# Edits to a minibinder against a Bacillaceae antibiotic biosynthesis monooxygenase

The target was an antibiotic biosynthesis monooxygenase from Bacillaceae, or possibly one domain of it.

Target sequence: MNIYLTSGTYDYLGKKYESKFSNETLLLMQEEASDRAILLHESQAPSFFQEPRSYDILFSYGMLENKGFITMNHIPVSEENKPVFEHKMMKYFTSIPNKTMTAIRFLRPAKGDTYILFCLWEEKANYIKWKQHEANVEAPIGKSNEKSWNSSQHSIFNGKPYFVQLTIPNEEKA

The site spanned helices, strands and loops, with many aromatic side chains and several lysines. The 71-residue minibinder initially met it mainly through its second and third helices.

Starting binder sequence: QSEADAFADRMEAEIENVTPDQFLGFIIKYGELGTDFIRENLDPDSEESRRLVRRMSDLILKKLDSPLFNN

Predicted complex (target, then binder):
């Protein structure tokens, strides 16, 4: 079972793959405060994306519902550490109890060194509440309050964001 | 000591007491905090930013390899 990702604008991706949504597991995710979007395809088949970012699913929890809020953590790991990292993370995910999130995917890249921890949440509020409760850490220390101008622009490492927050729009016309 | 080193030192101090029940939350929250720190304080395409992200990943792996996670 694989995850394939492709990027573009929300409207472009929606139009380009319009005929695929009814018969495929596809999540069209809008990045917060940006015109960028990510289309996720979960399948055993080869990708129909032109230039997919391809991942193997190392751990899977829950169903990928076409609604909610997404967090994606990008975790770069050196070649020598990949076997230990994969083994330890898979063992860890198997051992933890149920979560507030509705789905989890731990993803190994087909190419490169950066793993993805994909989490689907029912709403952003669930993520915020969970973070405050589970992480045992208060609001970010020393953080500026310039949020009024701040887009959800994230750091780009070799062309990839480190931590990304996305939403699946609630309405079909969105 | 750079601000990136100070951020990583703080992460290292905090991860020391993280339990398995808290670990997933710690990874996700520090992913956000690290991204925010880099956006606000560094050039995201710099070698300093890449070193910081690598150090954060190494702290996660070191914690996974600790006795608490090996029973």
């Amino acid at each position: 079972m694989n995850i394939y990702l492709t990027s573009g604008t929300y409207d472009y991706l929606g139009k380009k793959y319009e005929s695929k949504f009814s018969n495929e597991t596809l999540l069209l995710m809008q990045e917060e405060a940006s015109d960028r979007a990510i289309l996720l395809h979960e399948s055993q088949a080869p990708s129909f994306f032109q230039e997919p970012r391809s991942y193997d699913i190392l751990f899977s929890y829950g169903m990928l519902e076409n609604k909610g809020f997404i967090t994606m953590n990008h975790i770069p790991v050196s070649e020598e550490n990949k076997p230990v990292f994969e083994h330890k993370m898979m063992k860890y995910f198997t051992s933890i109890p149920n979560k507030t999130m509705t789905a989890i995917r731990f993803l190994r890249p087909a190419k490169g060194d950066t793993y993805i921890l994909f989490c689907l949440w029912e709403e952003k509020a669930n993520y915020i509440k969970w973070k405050q409760h589970e992480a045992n850490v208060e609001a970010p220390i020393g953080k500026s309050n310039e949020k009024s101008w701040n887009s959800s622009q994230h750091s780009i490492f070799n062309g990839k964001p480190y931590f990304v927050q996305l939403t699946i729009p609630n309405e079909e016309k969105a | 000591q750079s601000e990136a080193d100070a951020f990583a030192d703080r992460m290292e101090a905090e991860i020391e007491n993280v339990t398995p029940d808290q670990f997933l939350g710690f990874i996700i929250k520090y992913g956000e905090l690290g991204t925010d720190f880099i956006r606000e304080n560094l050039d995201p395409d710099s070698e300093e930013s890449r070193r910081l992200v690598r150090r954060m990943s190494d702290l996660i792996l070191k914690k996974l390899d600790s006795p608490l996670f090996n029973n």

All structures and binding outcomes here were computed by a model, and none was measured in the laboratory. Each step edited the parent sequence, meaning the best design up to that point. Residues belong to the binder unless marked as the target's.

Step 1. D21E and F26T changed second-helix residues with no stable target contact, while L61I changed a third-helix leucine lying against target N81, V84 and F85. Predicted binding was stronger, and this became the parent sequence. I61 traded target V84 for V77, E21 grazed target E134, and T26 made no lasting contact. The branched isoleucine may have fitted its patch better, though no edit was tested alone.

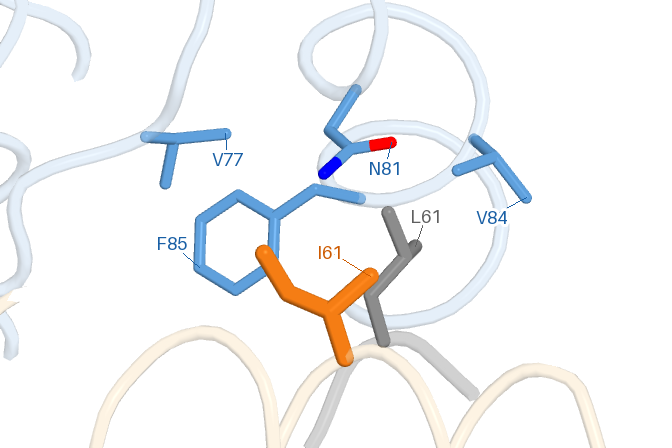
L61I beside target V77, N81, V84 and F85, with the old side chain gray, the new one orange and target residues blue. Here and below, any dashes link polar atoms that lie close in one sampled model; only those that persist from model to model count as bonds in the text.

Step 2. G25A added a methyl group where glycine had only brushed target W130, and I28F enlarged a residue lying among target Y127, W130 and F163. The result was a better predicted binder, and both edits were carried forward. A25 met target W130, E134 and W149, while F28 kept the old aromatic partners and also reached target T71, M101, C119 and W121. Together they probably filled a largely nonpolar pocket more completely.

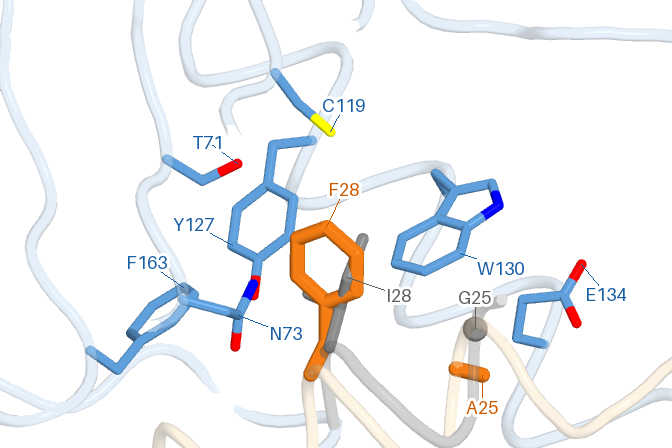
I28F and G25A among target T71, C119, Y127, W130, E134 and F163.

Step 3. R39E reversed the charge of a second-helix arginine hydrogen-bonded to target S155, and F69Q replaced a loop residue resting on target Y92. Predicted binding was much weaker, so the parent sequence stood. E39 touched target H154 instead, Q69 had no steady partner, and P20 lost its backbone hydrogen bond to target Y92. Either the lost polar bonds or the reduced cover on that tyrosine could have been responsible.

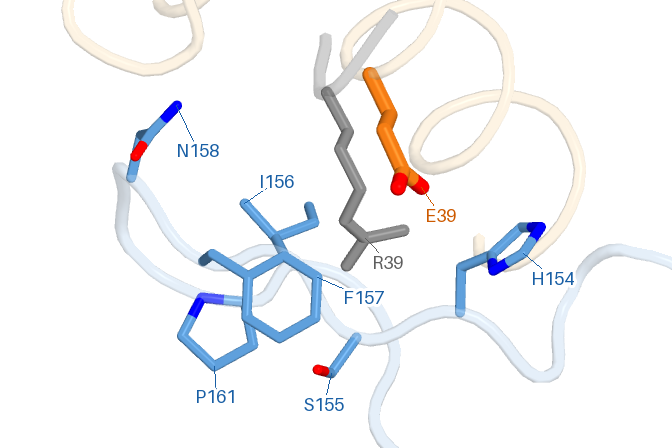
R39E near target H154, S155, I156 and F157.

Step 4. E21D, A25G and F28I restored starting residues. E21 had grazed target E134, A25 had met target W130, E134 and W149, and F28 had occupied the aromatic pocket. The variant was less likely to bind, by the model, and was dropped. D21 still grazed its partner, but G25 made only light contact and I28 no longer reached target T71, M101, C119 or W121, again suggesting that filling the pocket mattered.

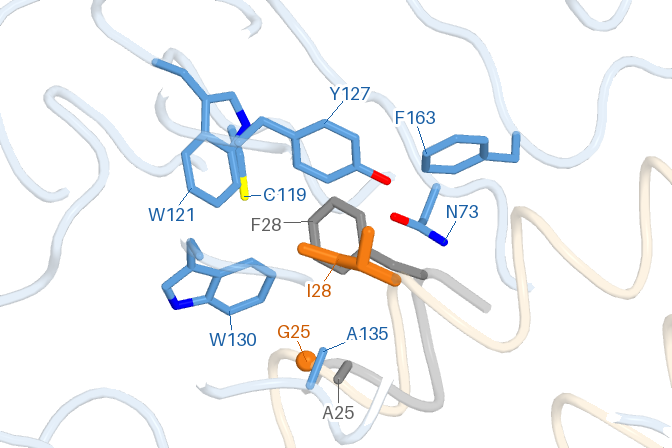
F28I and A25G with target C119, W121, Y127, W130 and F163.

Step 5. G31A changed a second-helix glycine lightly touching target N73 and F163, and D65N neutralized a third-helix aspartate against target V84. Predicted binding was about the same, and the parent sequence was kept. In a shifted pose, A31 lay against target Y162 and F163, and N65 skimmed target V84 and K88. Gains such as a hydrogen bond from E32 to target Q165 may have offset lost packing on target M89 and M101.

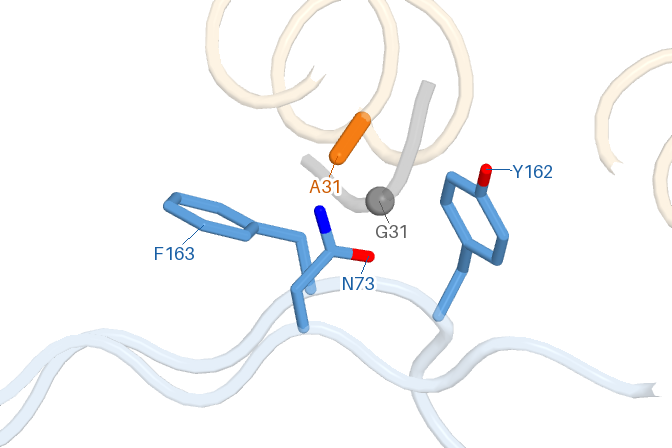
G31A beside target N73, Y162 and F163.

Step 6. Q22D altered a second-helix residue at the fringe of target E138, A139 and I141, while F23W enlarged a ring against target M89 and Y92. This was a far poorer predicted binder and was set aside. D22 grazed target E134 and W23 kept both partners, but F69 left target Y92 and S57 lost its hydrogen bond to target P76. The larger ring may have disturbed the fit, although the new charge could also have contributed.

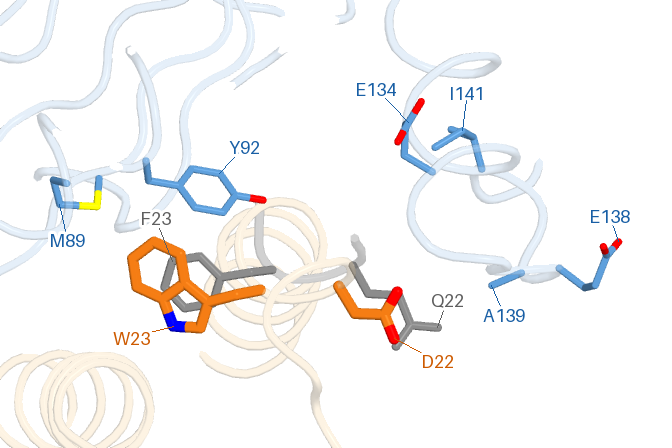
F23W and Q22D with target M89, Y92, E134 and E138.

Step 7. K29S shortened a second-helix lysine lying on target W149, and I61L reverted the residue against target V77, N81 and F85. The pair was expected to hurt greatly and was not kept. S29 only skimmed target K131 and I141, and L61 missed target V77. Both gave up nonpolar contact, a plausible cost at either position.

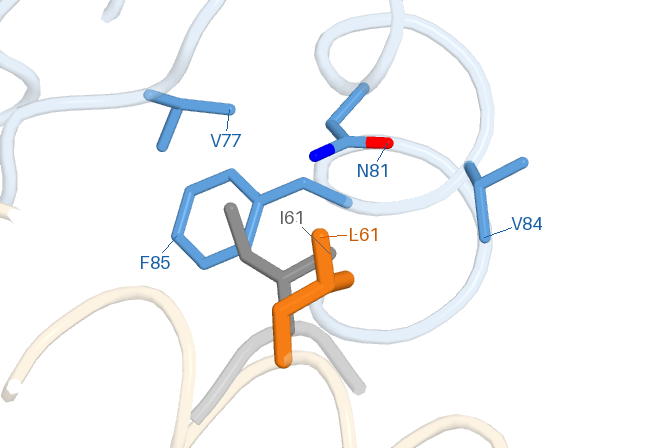
I61L beside target V77, N81, V84 and F85.

Step 8. In the third helix, D58F replaced a residue in faint contact with target N81, and L64R replaced a leucine against target K88 and M89. Predicted binding was far weaker, leaving the parent sequence unchanged. The binder shifted, with F58 settling on target N81 and R64 finding no stable partner. A positive charge probably suited this lysine and methionine patch poorly.

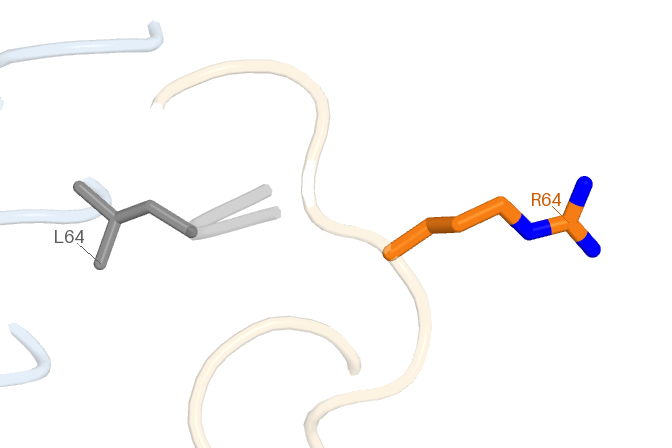
L64R with the old binder laid onto the new pose and no target residue near enough to draw.

Step 9. K29W replaced the lysine on target W149, and G31V replaced the glycine near target N73 and F163. The variant was a poorer predicted binder and was discarded. W29 met target K131 and V137, and V31 met target F163, but the pose moved, taking F23 and I27 off target M89 and F28 off target M101. Added bulk may have displaced the second helix.

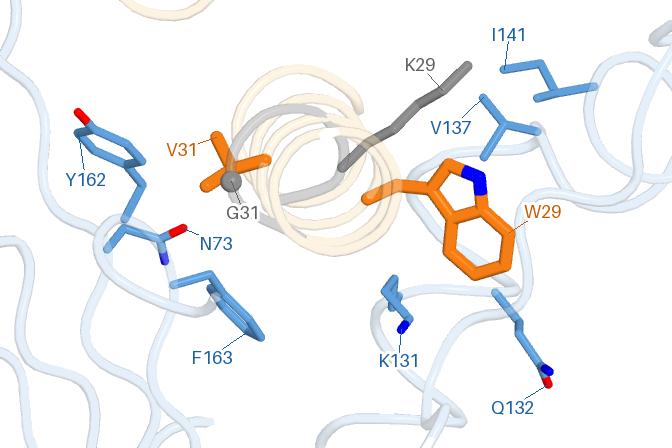
K29W and G31V with target N73, K131, V137 and F163.

Step 10. P20W replaced a second-helix proline with a backbone hydrogen bond to target Y92, and S57F replaced a third-helix serine bonded to the backbone of target P76. The model made binding much less likely, and neither edit was retained. W20 rested on target Y92 and F57 on target I75 and P76, but both bonds disappeared, as did that from L24 to target Y92. The new packing apparently could not replace them.

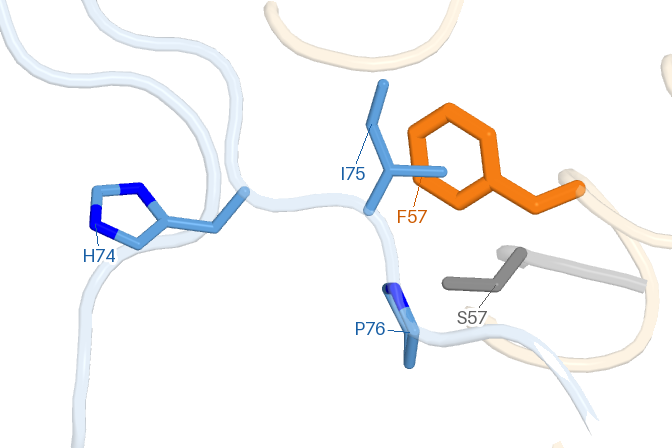
S57F beside target H74, I75 and P76.

Step 11. E32Y, R54L and D65Y came together. E32, in the second helix, had a hydrogen bond to target Y127 and a salt bridge to target K131; in the third, R54 paired with target D113 and D65 touched target V84. Predicted binding was much weaker, and the parent sequence stayed. Y32 kept its packing, L54 met target P76 and Y65 bonded to target N81, but losing both salt bridges and the bond to target Y127 probably outweighed this.

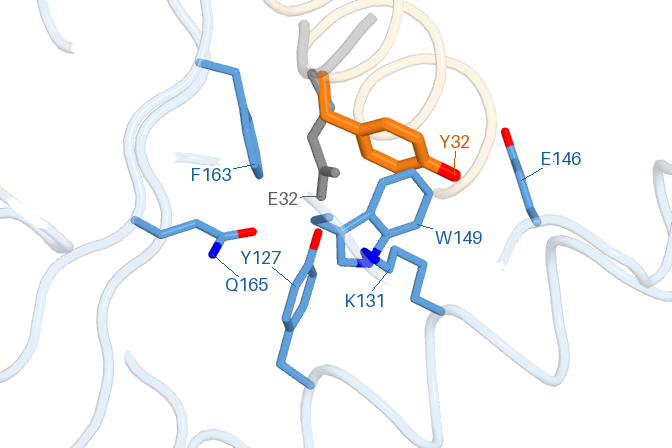
E32Y among target Y127, K131, W149 and F163.

Step 12. L24H changed a second-helix leucine nestled among target Y92, F93, M101 and W130. E32D shortened the partner of target Y127 and K131, and L64D changed the leucine on target K88 and M89. The set was expected to hurt severely and was rejected. The model could not place the binder reliably, so contacts offered no explanation, though putting polar groups at two nonpolar positions was a plausible cause.

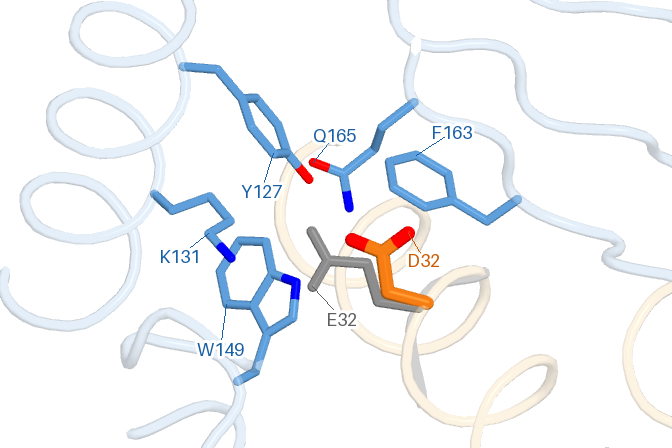
E32D laid onto the earlier design's pose, near target Y127, K131, W149 and F163.

Step 13. F23M removed the ring on target M89 and Y92, and E32S removed the carboxylate held by target Y127 and K131. This much poorer predicted binder was not adopted. M23 retained only target Y92, and S32 only target F163. Serine was presumably too short for the old hydrogen bond and had no charge for the salt bridge, though either edit may have been costly.

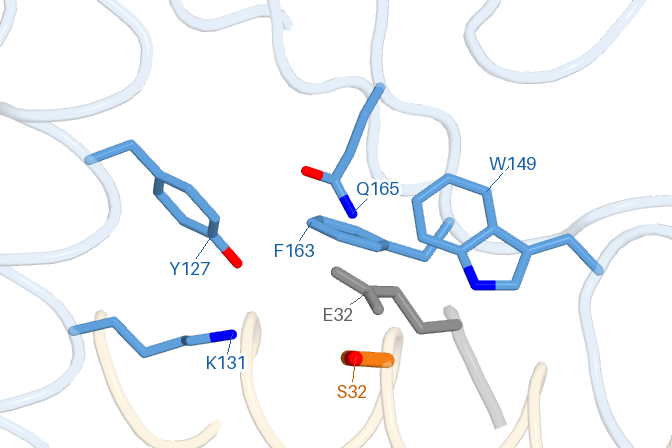
E32S with target Y127, K131, W149 and F163.

Step 14. F23M, again at target M89 and Y92, was paired with S57M at the serine bonded to target P76. Predicted binding was far weaker, and the parent sequence remained. The pose shifted, M23 lost target M89, and M57 lay on target I75 without the hydrogen bond. As in step 10, a large nonpolar side chain seemed a poor substitute for a small hydroxyl beside the target backbone.

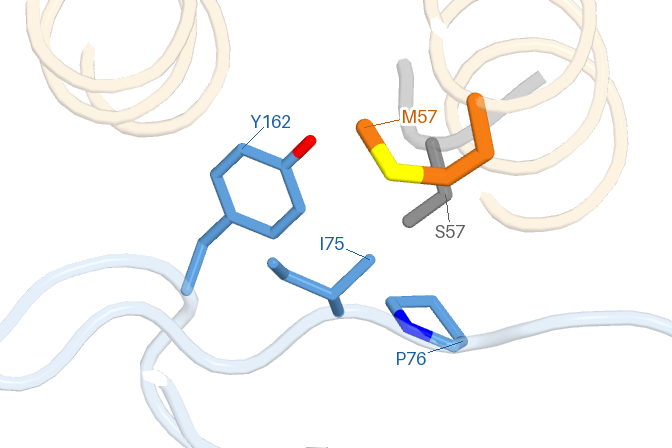
S57M near target I75, P76 and Y162.

Step 15. E14I replaced a first-helix glutamate hydrogen-bonded to target S144, and G31M replaced the glycine near target N73 and F163. The variant was much less likely to bind, by the model, and was dropped. I14 met target P140 and M31 met target N73. As in steps 5 and 9, the binder moved and F23 and I27 left target M89, suggesting little spare room at position 31.

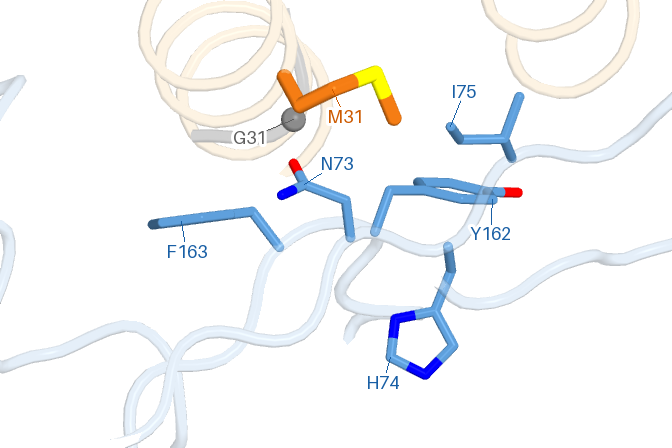
G31M beside target N73, I75, Y162 and F163.

Step 16. E32Q neutralized the partner of target Y127 and K131, and R54K changed the arginine paired with target D113. Predicted binding was much weaker, so neither was kept. In an altered pose, Q32 rested only on target F163 and K54 made glancing contacts. Both salt bridges were gone, suggesting that similar size or charge alone was insufficient.

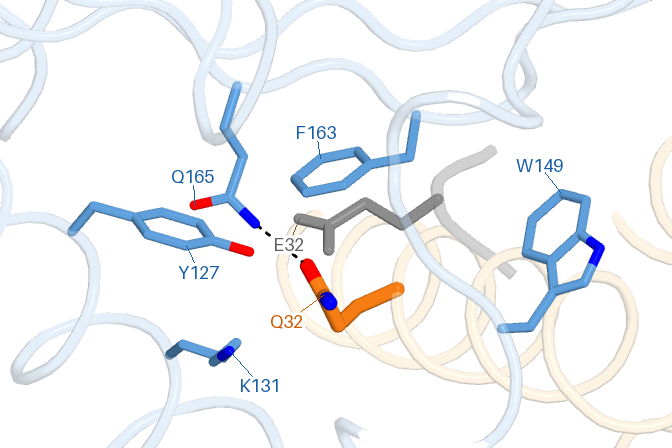
E32Q among target Y127, K131, W149 and F163.

Step 17. P20V changed the proline bonded to target Y92, F23L the ring on target M89 and Y92, and F28Y the ring in the aromatic pocket. The trio was expected to hurt substantially and was set aside. V20 kept the backbone bond, but L23 lost target M89. Y28 gained a hydrogen bond to target T71 while losing target M101, C119 and W121, so its hydroxyl may have kept the ring from seating fully.

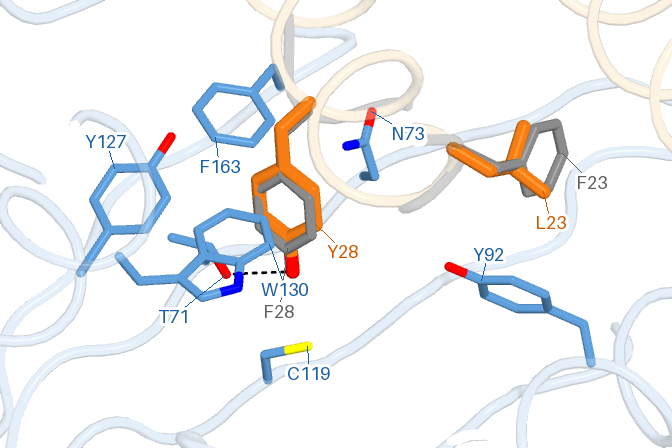
F28Y and F23L with target T71, Y92, C119, Y127, W130 and F163.

Step 18. L24T shortened the leucine among target Y92, F93, M101 and W130, and S57Q lengthened the serine bonded to target P76. This was a far poorer predicted binder, and the parent sequence held. No dependable placement emerged, leaving the cause uncertain. The resemblance to step 12 hinted that position 24 tolerated polar side chains poorly.

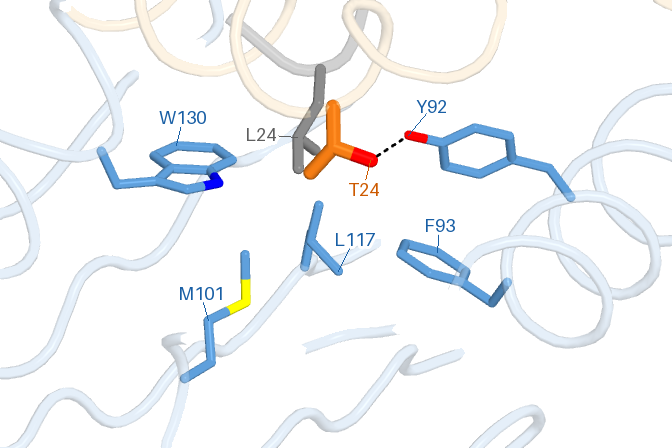
L24T near target Y92, F93, M101, L117 and W130.

The best design overall came from step 2 and carried D21E, G25A, F26T, I28F and L61I. Its predicted binding was far stronger than that of the start, and its interface was modelled with confidence.

Final binder sequence: QSEADAFADRMEAEIENVTPEQFLATIFKYGELGTDFIRENLDPDSEESRRLVRRMSDLIIKKLDSPLFNN

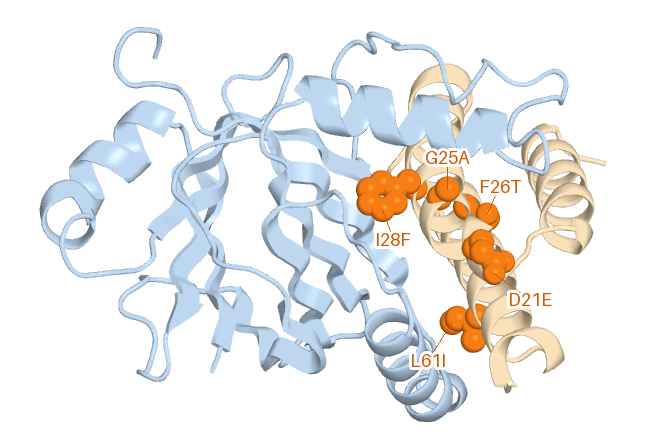
The final complex, with the target pale blue, the binder pale orange and side chains that differ from the start as orange spheres.

The predictions favored a closely fitted nonpolar face on the second helix: phenylalanine at 28 in the pocket around target Y127, W130 and F163, alanine at 25, leucine at 24, and phenylalanine at 23 across target M89 and Y92. Position 31 did best with glycine or alanine. On the third helix, they favored isoleucine at 61, reaching target V77, and leucine at 64 against target K88 and M89.

The preferred polar contacts were glutamate at 32 for target Y127 and K131, arginine at 54 for target D113, and serine at 57 for the backbone of target P76. K29, R39 and F69 also appeared worth keeping. The predictions argued against bulk at 31 or 57, polar residues at 24, 28 or 64, and trading salt bridges for extra packing. Because every step combined edits, each single-position preference remains an inference.